The starting design was an antibody Fv modelled against a largely helical surface of a DUF6961 family protein from Sphingobium. All three heavy chain (HC) binding loops met the target, together with the first two loops of the light chain (LC).

Target sequence: MEQRQVKWAAASMLLKRHGSDAPLVVATRIGEFASVGNHDGVAMWTAIAACLDKMMRFPSSPAS

Starting design: VH: EVQLVESGGGLVQPGGSLRLSCAASGFTVSDYGMNWVRQAPGKGLEWVGQIEVRLAGSTTHYAESVKGRFTISRDDSKNSLYLQMNSLKTEDTAVYYCARLGSRVIVKKSYWGQGTTVTVSS VL: DIVMTQTPLSLSVTPGQPASISCKSSQSLVDFVGINQLNWVLQKPGQSPQRLIYEASNRSSGVPDRFSGSGSGTDFTLKISRVEAEDVGVYYCMQGYDAYTFGQGTKLEIK

Computed backbone of the complex, before any changes:
């Protein structure tokens, strides 16, 4: 699966699972990875955050 | 304080219809996935269906055993969830729970109502 | 549909002794971000269900630390280190990977 498709799928899953709490869940994960210096985790979850933001702004147009 | 209160249960004949309600307080119902779960007398829990958050399109999903007969809806002005049950069968006899089953970052718990009883018999 | 299989279906335990419940899923419950979407739910007699464990191993708010969850993929375990009288009820595993599906339940009784 392409990296963009994986991040989009993860954001969609998080929105369905957590609803309006999804941004807080993502922010918490970023903070956890940052606190232990896991740069790959920060990068992945920051990209997921960007997808989630787009989905929440444009709910009828999932990005690919 | 989060509360979920089911109502609308009762006695109905096979082939009949019934509408269950779930009044939510302490949160906005359209901001979360909402679920119906049932439990037949002396049996285990069975997931019935869900309606997704409004931002995910309010899509509904159903267990195979009720698909085509049951419809979940939400009324945002009343902060309420509904289960329309048509073509009822005796095997639909159960206590029906309204539930918010998703994880919470802060409180980290699920929320269930007290249940409402549906009895389908002649 | 994802099938959840619990063993044992019934458990009778002397107070103070440990208890262990196994749950197996028909497919992996690991989601796109590497999290196991497995929950443990307890229904005490005469009460609504309540979640004990989420994401396989995290205790819900207010759940005593004698409850622990473990496992990954398709195989999961709930352990109670020392069973107390208040622990009686039916324990369900519940997958949250694709919609929700419950196991058959495990009835815990005190000897």
């Amino acid at each position: 699966m392409e990296q963009r498709q994986v991040k989009w799928a993860a954001a969609s899953m998080l929105l369905k699972r957590h609803g309006s709490d999804a941004p807080l869940v993502v922010a918490t994960r970023i903070g956890e990875f940052a606190s232990v210096g896991n740069h790959d985790g920060v990068a992945m979850w920051t990209a997921i955050a960007a997808c989630l933001d787009k989905m929440m702004r444009f709910p009828s147009s999932p990005a690919s | 304080e989060v509360q979920l209160v089911e109502s609308g249960g009762g006695l109905v004949q096979p082939g009949g219809s019934l509408r269950l309600s779930c009044a939510a307080s302490g949160f906005t119902v359209s901001d979360y996935g909402m679920n119906w779960v049932r439990q037949a007398p002396g049996k285990g829990l069975e997931w019935v269906g869900q309606i997704e958050v409004r931002l995910a399109g309010s899509t509904t999903h159903y267990a195979e055993s009720v698909k085509g007969r049951f419809t979940i809806s939400r009324d945002d002005s009343k902060n309420s969830l509904y289960l329309q049950m048509n073509s009822l069968k005796t095997e639909d006899t159960a206590v029906y729970y309204c539930a918010r089953l998703g994880s919470r970052v802060i409180v980290k718990k699920s929320y269930w109502g007290q249940g409402t009883t549906v009895t389908v018999s002649s | 549909d994802i099938v959840m299989t619990q063993t044992p279906l019934s458990l009778s335990v002397t107070p103070g002794q440990p208890a262990s419940i196994s749950c197996k899923s028909s497919q992996s419950l690991v989601d796109f971000v590497g999290i196991n979407q497995l929950n443990w739910v307890l229904q005490k007699p005469g009460q609504s269900p309540q979640r004990l464990i989420y994401e396989a191993s995290n205790r819900s708010s207010g759940v005593p630390d004698r409850f622990s969850g473990s496992g990954s993929g398709t195989d999961f375990t709930l352990k109670i280190s020392r069973v107390e009288a208040e622990d009686v009820g039916v324990y369900y595993c519940m997958q949250g990977y694709d919609a929700y599906t419950f196991g058959q339940g495990t009835k815990l009784e005190i000897k």

Residues are numbered sequentially along each chain, and those marked HC or LC belong to the binder. CDR-H1 lay against target Ser20 and Asp21, CDR-H2 covered target Leu15, Lys16, Gly19 and Met56, and CDR-H3 rested on target Leu24 and Val25. CDR-L1 gathered around target Met13 and Arg17, while CDR-L1 and CDR-L2 both reached target Arg29. All structures and outcomes described here were computed rather than measured, and real binding may differ.

## LC p.Gln37Tyr

Predicted affinity was lower with LC p.Gln37Tyr in CDR-L1, and the starting design remained the incumbent, the best design so far. The glutamine had rested against target Arg17. The tyrosine could not be placed reliably, so a poor fit of the larger ring is only a conjecture.

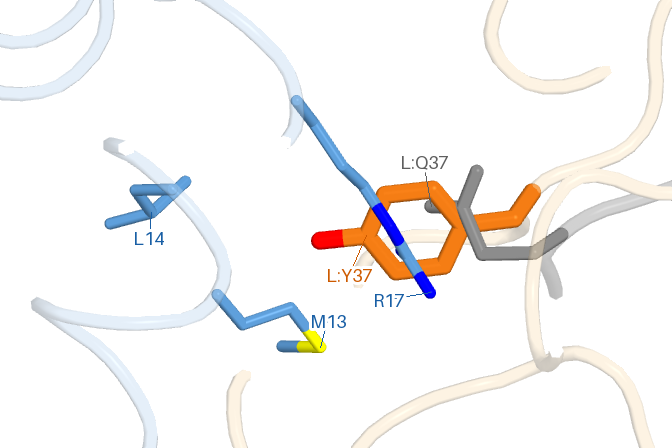
LC p.Gln37Tyr beside target Met13, Leu14 and Arg17, with the old side chain gray, the new one orange and target residues blue. The close-ups each come from a single predicted structure, whose polar contacts are dashed; the text follows the consensus of the predictions, so the two can differ.

## HC p.Glu52Asp

The CDR-H2 replacement HC p.Glu52Asp left predicted affinity about the same and was not retained. Glutamate had lain against target Lys16. Aspartate kept the negative charge on a shorter side chain, which may have sufficed, although its position was uncertain.

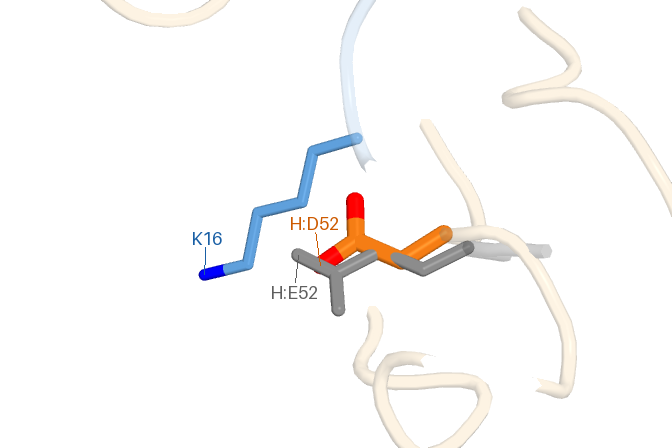
HC p.Glu52Asp beside target Lys16.

## HC p.Asp31Pro

With HC p.Asp31Pro in CDR-H1, the modelled interface neither improved nor deteriorated, and the incumbent stood. Proline gave up the packing against target Ser20, and HC Val105 lost contact with target Leu24. The hydrogen bond to target Ser20 survived, plausibly because it joined two backbones and needed no particular side chain.

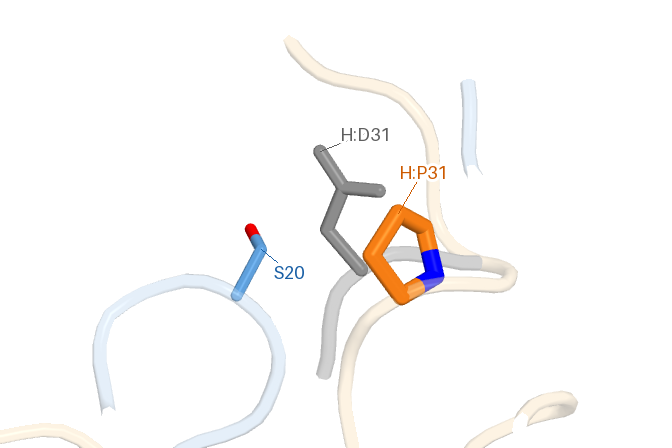
HC p.Asp31Pro with target Ser20.

## LC p.Ile35Asp

The modelled interface improved with LC p.Ile35Asp in CDR-L1, and this variant became the incumbent. Isoleucine had presented a hydrophobic surface to target Arg29, whereas aspartate formed a salt bridge with it. A small polar residue probably suited this charged neighbour better.

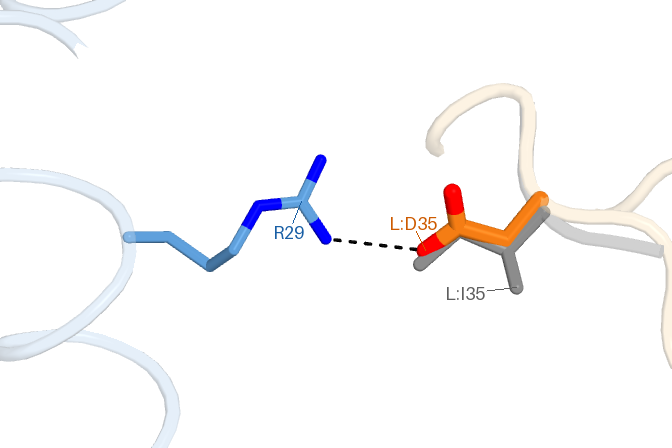
LC p.Ile35Asp beside target Arg29.

## HC p.Val105Phe

In CDR-H3, HC p.Val105Phe lowered predicted affinity and was set aside. The incumbent's valine had contacted target Val25, but phenylalanine lay against target Leu24 and Thr28 instead. The ring may have been too bulky to sit as favourably against this helix.

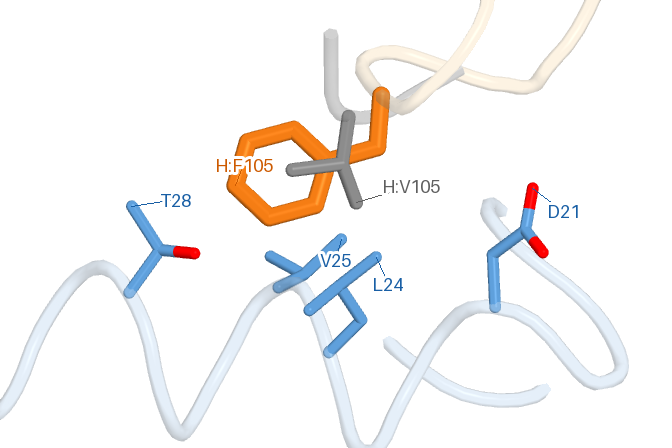
HC p.Val105Phe with target Asp21, Leu24, Val25 and Thr28.

## HC p.Arg104Ser

The adjacent replacement, HC p.Arg104Ser, gave higher predicted affinity and was carried forward alongside LC Asp35. Arginine had only grazed target Asp21, whereas serine settled against target Val25. HC Val105 also gained contact with target Thr28, and HC Ile106 with target Val25. Removing a long, little-used side chain may have let the loop fit the helix more closely.

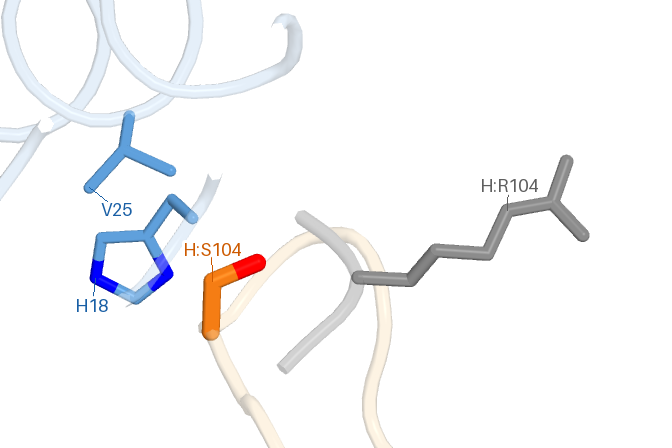
HC p.Arg104Ser with target His18 and Val25, the old binder superimposed on the new pose.

## LC p.Asp35Ser

Predicted affinity was essentially unchanged by LC p.Asp35Ser, so aspartate stayed. The salt bridge to target Arg29 disappeared, and serine made no consistent target contact. The earlier gain at this position may therefore have owed more to removing isoleucine than to pairing charges.

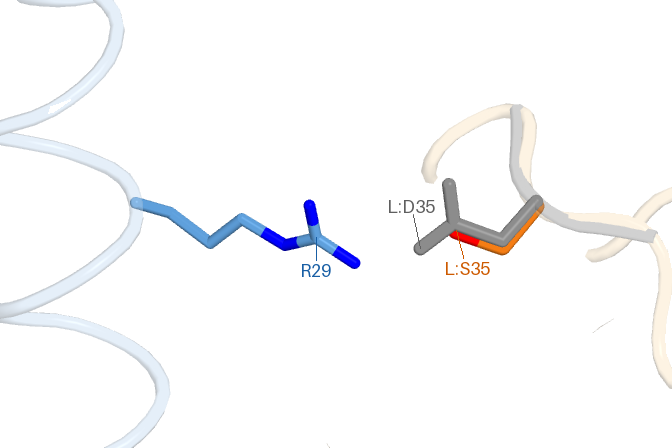
LC p.Asp35Ser beside target Arg29.

## LC p.Asp31Gln

The modelled interface deteriorated sharply with LC p.Asp31Gln in CDR-L1, and the variant was discarded. Both residues touched target Met13, but the salt bridge to target Arg17 gave way to a hydrogen bond. LC Gln37 also gained a hydrogen bond to that arginine, while LC Val33 lost contact with target Met13. Neutral hydrogen bonding apparently could not substitute for the negative charge.

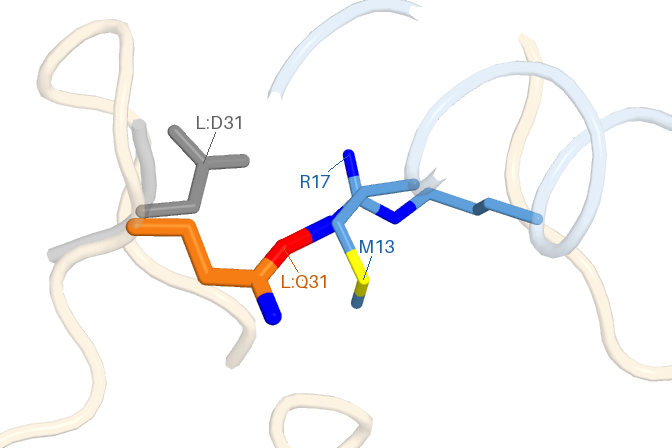
LC p.Asp31Gln with target Met13 and Arg17.

## HC p.Ser104Gly

HC p.Ser104Gly had lower predicted affinity than the incumbent, which kept its serine. Glycine lost the contact with target Val25, and its neighbours rearranged. HC Ser103 lost a backbone hydrogen bond to target His18, HC Val105 exchanged target Thr28 for His18 and Val25, and HC Ile106 reached target Asp21. Glycine's flexibility may have unsettled the loop despite these new contacts.

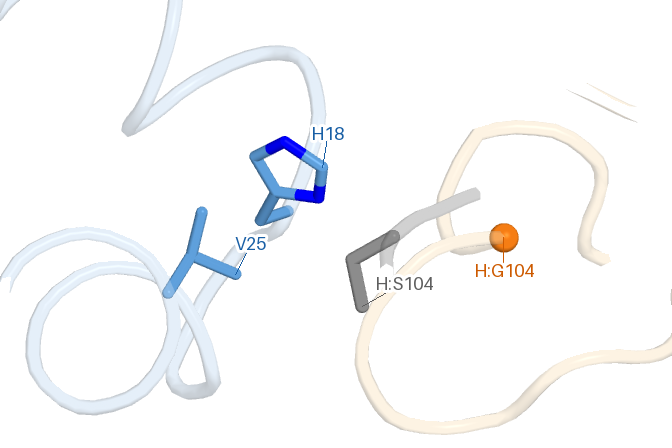
HC p.Ser104Gly with target His18 and Val25.

## HC p.Ile106Val

Shortening a CDR-H3 side chain through HC p.Ile106Val made little difference to predicted affinity, and isoleucine was kept. Valine preserved the hydrophobic contacts with target Leu24 and Val25, which probably explains the tolerance. The backbone hydrogen bond between HC Ser103 and target His18 was lost here too, suggesting that it was dispensable.

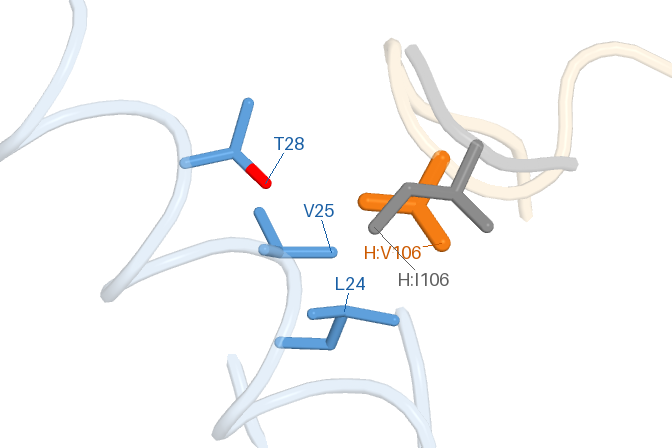
HC p.Ile106Val with target Leu24, Val25 and Thr28.

## HC p.Val107Arg

The modelled interface held steady with HC p.Val107Arg, leaving the incumbent in place. Valine and arginine alike only brushed target Asp21. This CDR-H3 position seemed too peripheral for the added positive charge to help.

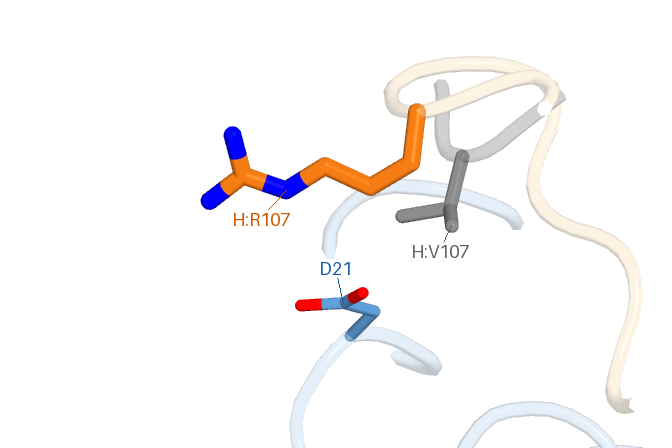
HC p.Val107Arg beside target Asp21.

## HC p.Ser104Ala

HC p.Ser104Ala roughly matched the incumbent in predicted affinity and was not adopted. Alanine lacked serine's contact with target Val25 and merely skimmed target Asp21. HC Val105 also lost target Thr28, and HC Leu55 lost target Pro59. Neither these contacts nor the hydroxyl thus appeared essential, and the position seemed to favour a small residue less flexible than glycine.

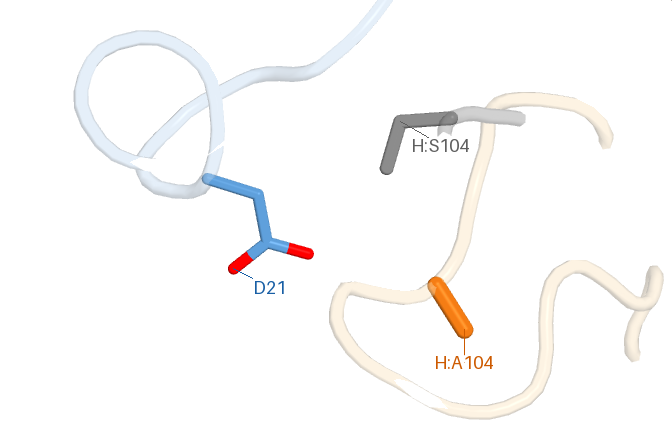
HC p.Ser104Ala with target Asp21, the old binder superimposed on the new pose.

## LC p.Asp31Gly

Predicted affinity was far lower with LC p.Asp31Gly, and the incumbent was retained. The replacement removed the side chain that had touched target Met13 and paired with target Arg17. Although glycine's placement was uncertain, the result agreed with the glutamine variant in suggesting a need for the carboxylate.

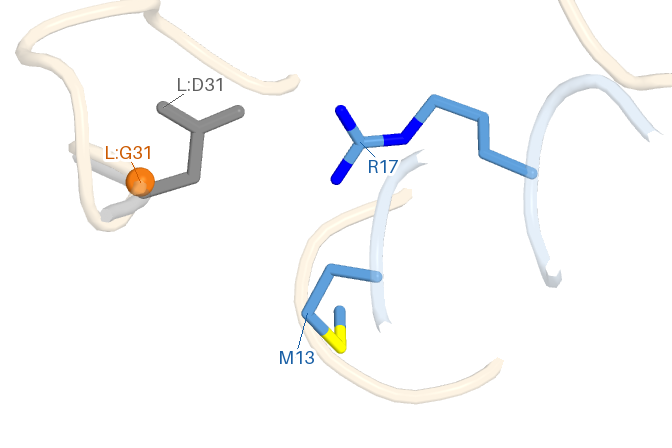
LC p.Asp31Gly with target Met13 and Arg17.

## LC p.Phe32Leu

LC p.Phe32Leu in CDR-L1 improved the modelled interface and was incorporated into the incumbent. Leucine met target Ala9, Ala10 and Met13, just as phenylalanine had, so the contacts alone did not explain the gain. A smaller aliphatic side chain may have fitted this hydrophobic patch more comfortably than a flat ring.

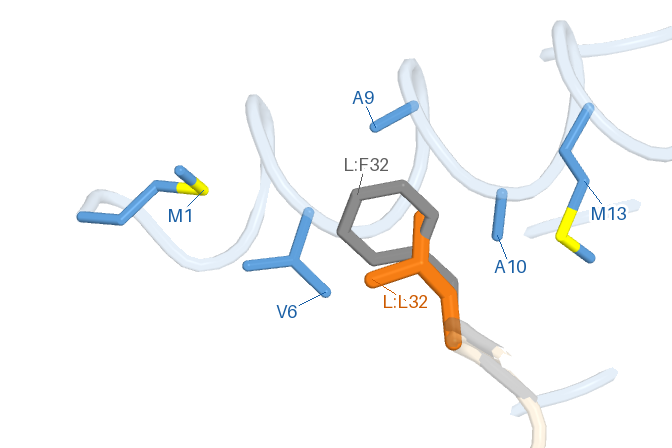
LC p.Phe32Leu with target Met1, Val6, Ala9, Ala10 and Met13.

## LC p.Val33Leu

With the neighbouring replacement LC p.Val33Leu, the modelled interface deteriorated, so valine stayed. Leucine kept the contacts with target Met13 and Trp45 and added target Ala10 and Leu14, but the salt bridge between LC Glu55 and target Arg29 was lost. The extra bulk may have shifted the light chain, at a cost greater than the added packing repaid.

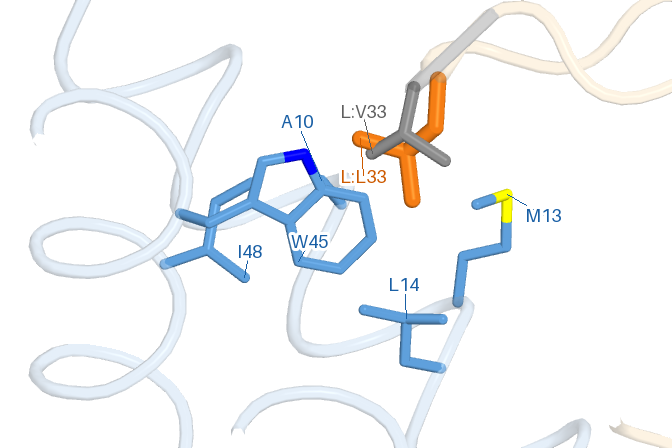
LC p.Val33Leu with target Ala10, Met13, Leu14, Trp45 and Ile48.

## The resulting design and the target's preferences

The best design of the series combined HC p.Arg104Ser with LC p.Phe32Leu/p.Ile35Asp. Its predicted affinity was far higher than that of the starting design, and its interface was modelled with confidence.

Final design: VH: EVQLVESGGGLVQPGGSLRLSCAASGFTVSDYGMNWVRQAPGKGLEWVGQIEVRLAGSTTHYAESVKGRFTISRDDSKNSLYLQMNSLKTEDTAVYYCARLGSSVIVKKSYWGQGTTVTVSS VL: DIVMTQTPLSLSVTPGQPASISCKSSQSLVDLVGDNQLNWVLQKPGQSPQRLIYEASNRSSGVPDRFSGSGSGTDFTLKISRVEAEDVGVYYCMQGYDAYTFGQGTKLEIK

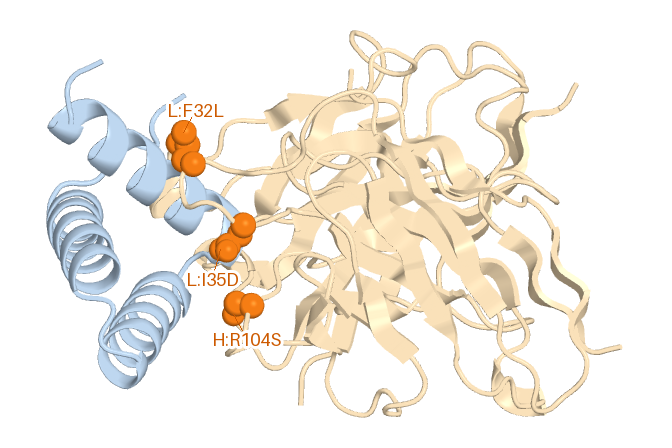
The whole final complex, with the target pale blue, the binder pale orange and the side chains that differ from the start as orange spheres.

The predictions favoured a binder that met the target's basic residues with acidic ones and its hydrophobic helix faces with modestly sized aliphatic side chains. The clearest preference was for LC Asp31 opposite target Arg17. Further salt bridges joined HC Glu52, where aspartate was tolerated, to target Lys16, and LC Asp35 to target Arg29, although serine served about as well there. LC Glu55 also paired with target Arg29, HC Arg100 and HC Tyr32 engaged target Asp21, and HC Val53 and HC Leu55 covered target Leu15, but these positions were never varied.

Around target Met13, the models preferred leucine at LC 32 and valine at LC 33. Along the target helix bearing Leu24, Val25 and Thr28, they favoured serine or alanine at HC 104, valine at HC 105, and isoleucine or valine at HC 106. They argued most strongly against removing the charge at LC 31, and also against arginine or glycine at HC 104, isoleucine at LC 35, leucine at LC 33, and the aromatic side chains examined at LC 32, LC 37 and HC 105.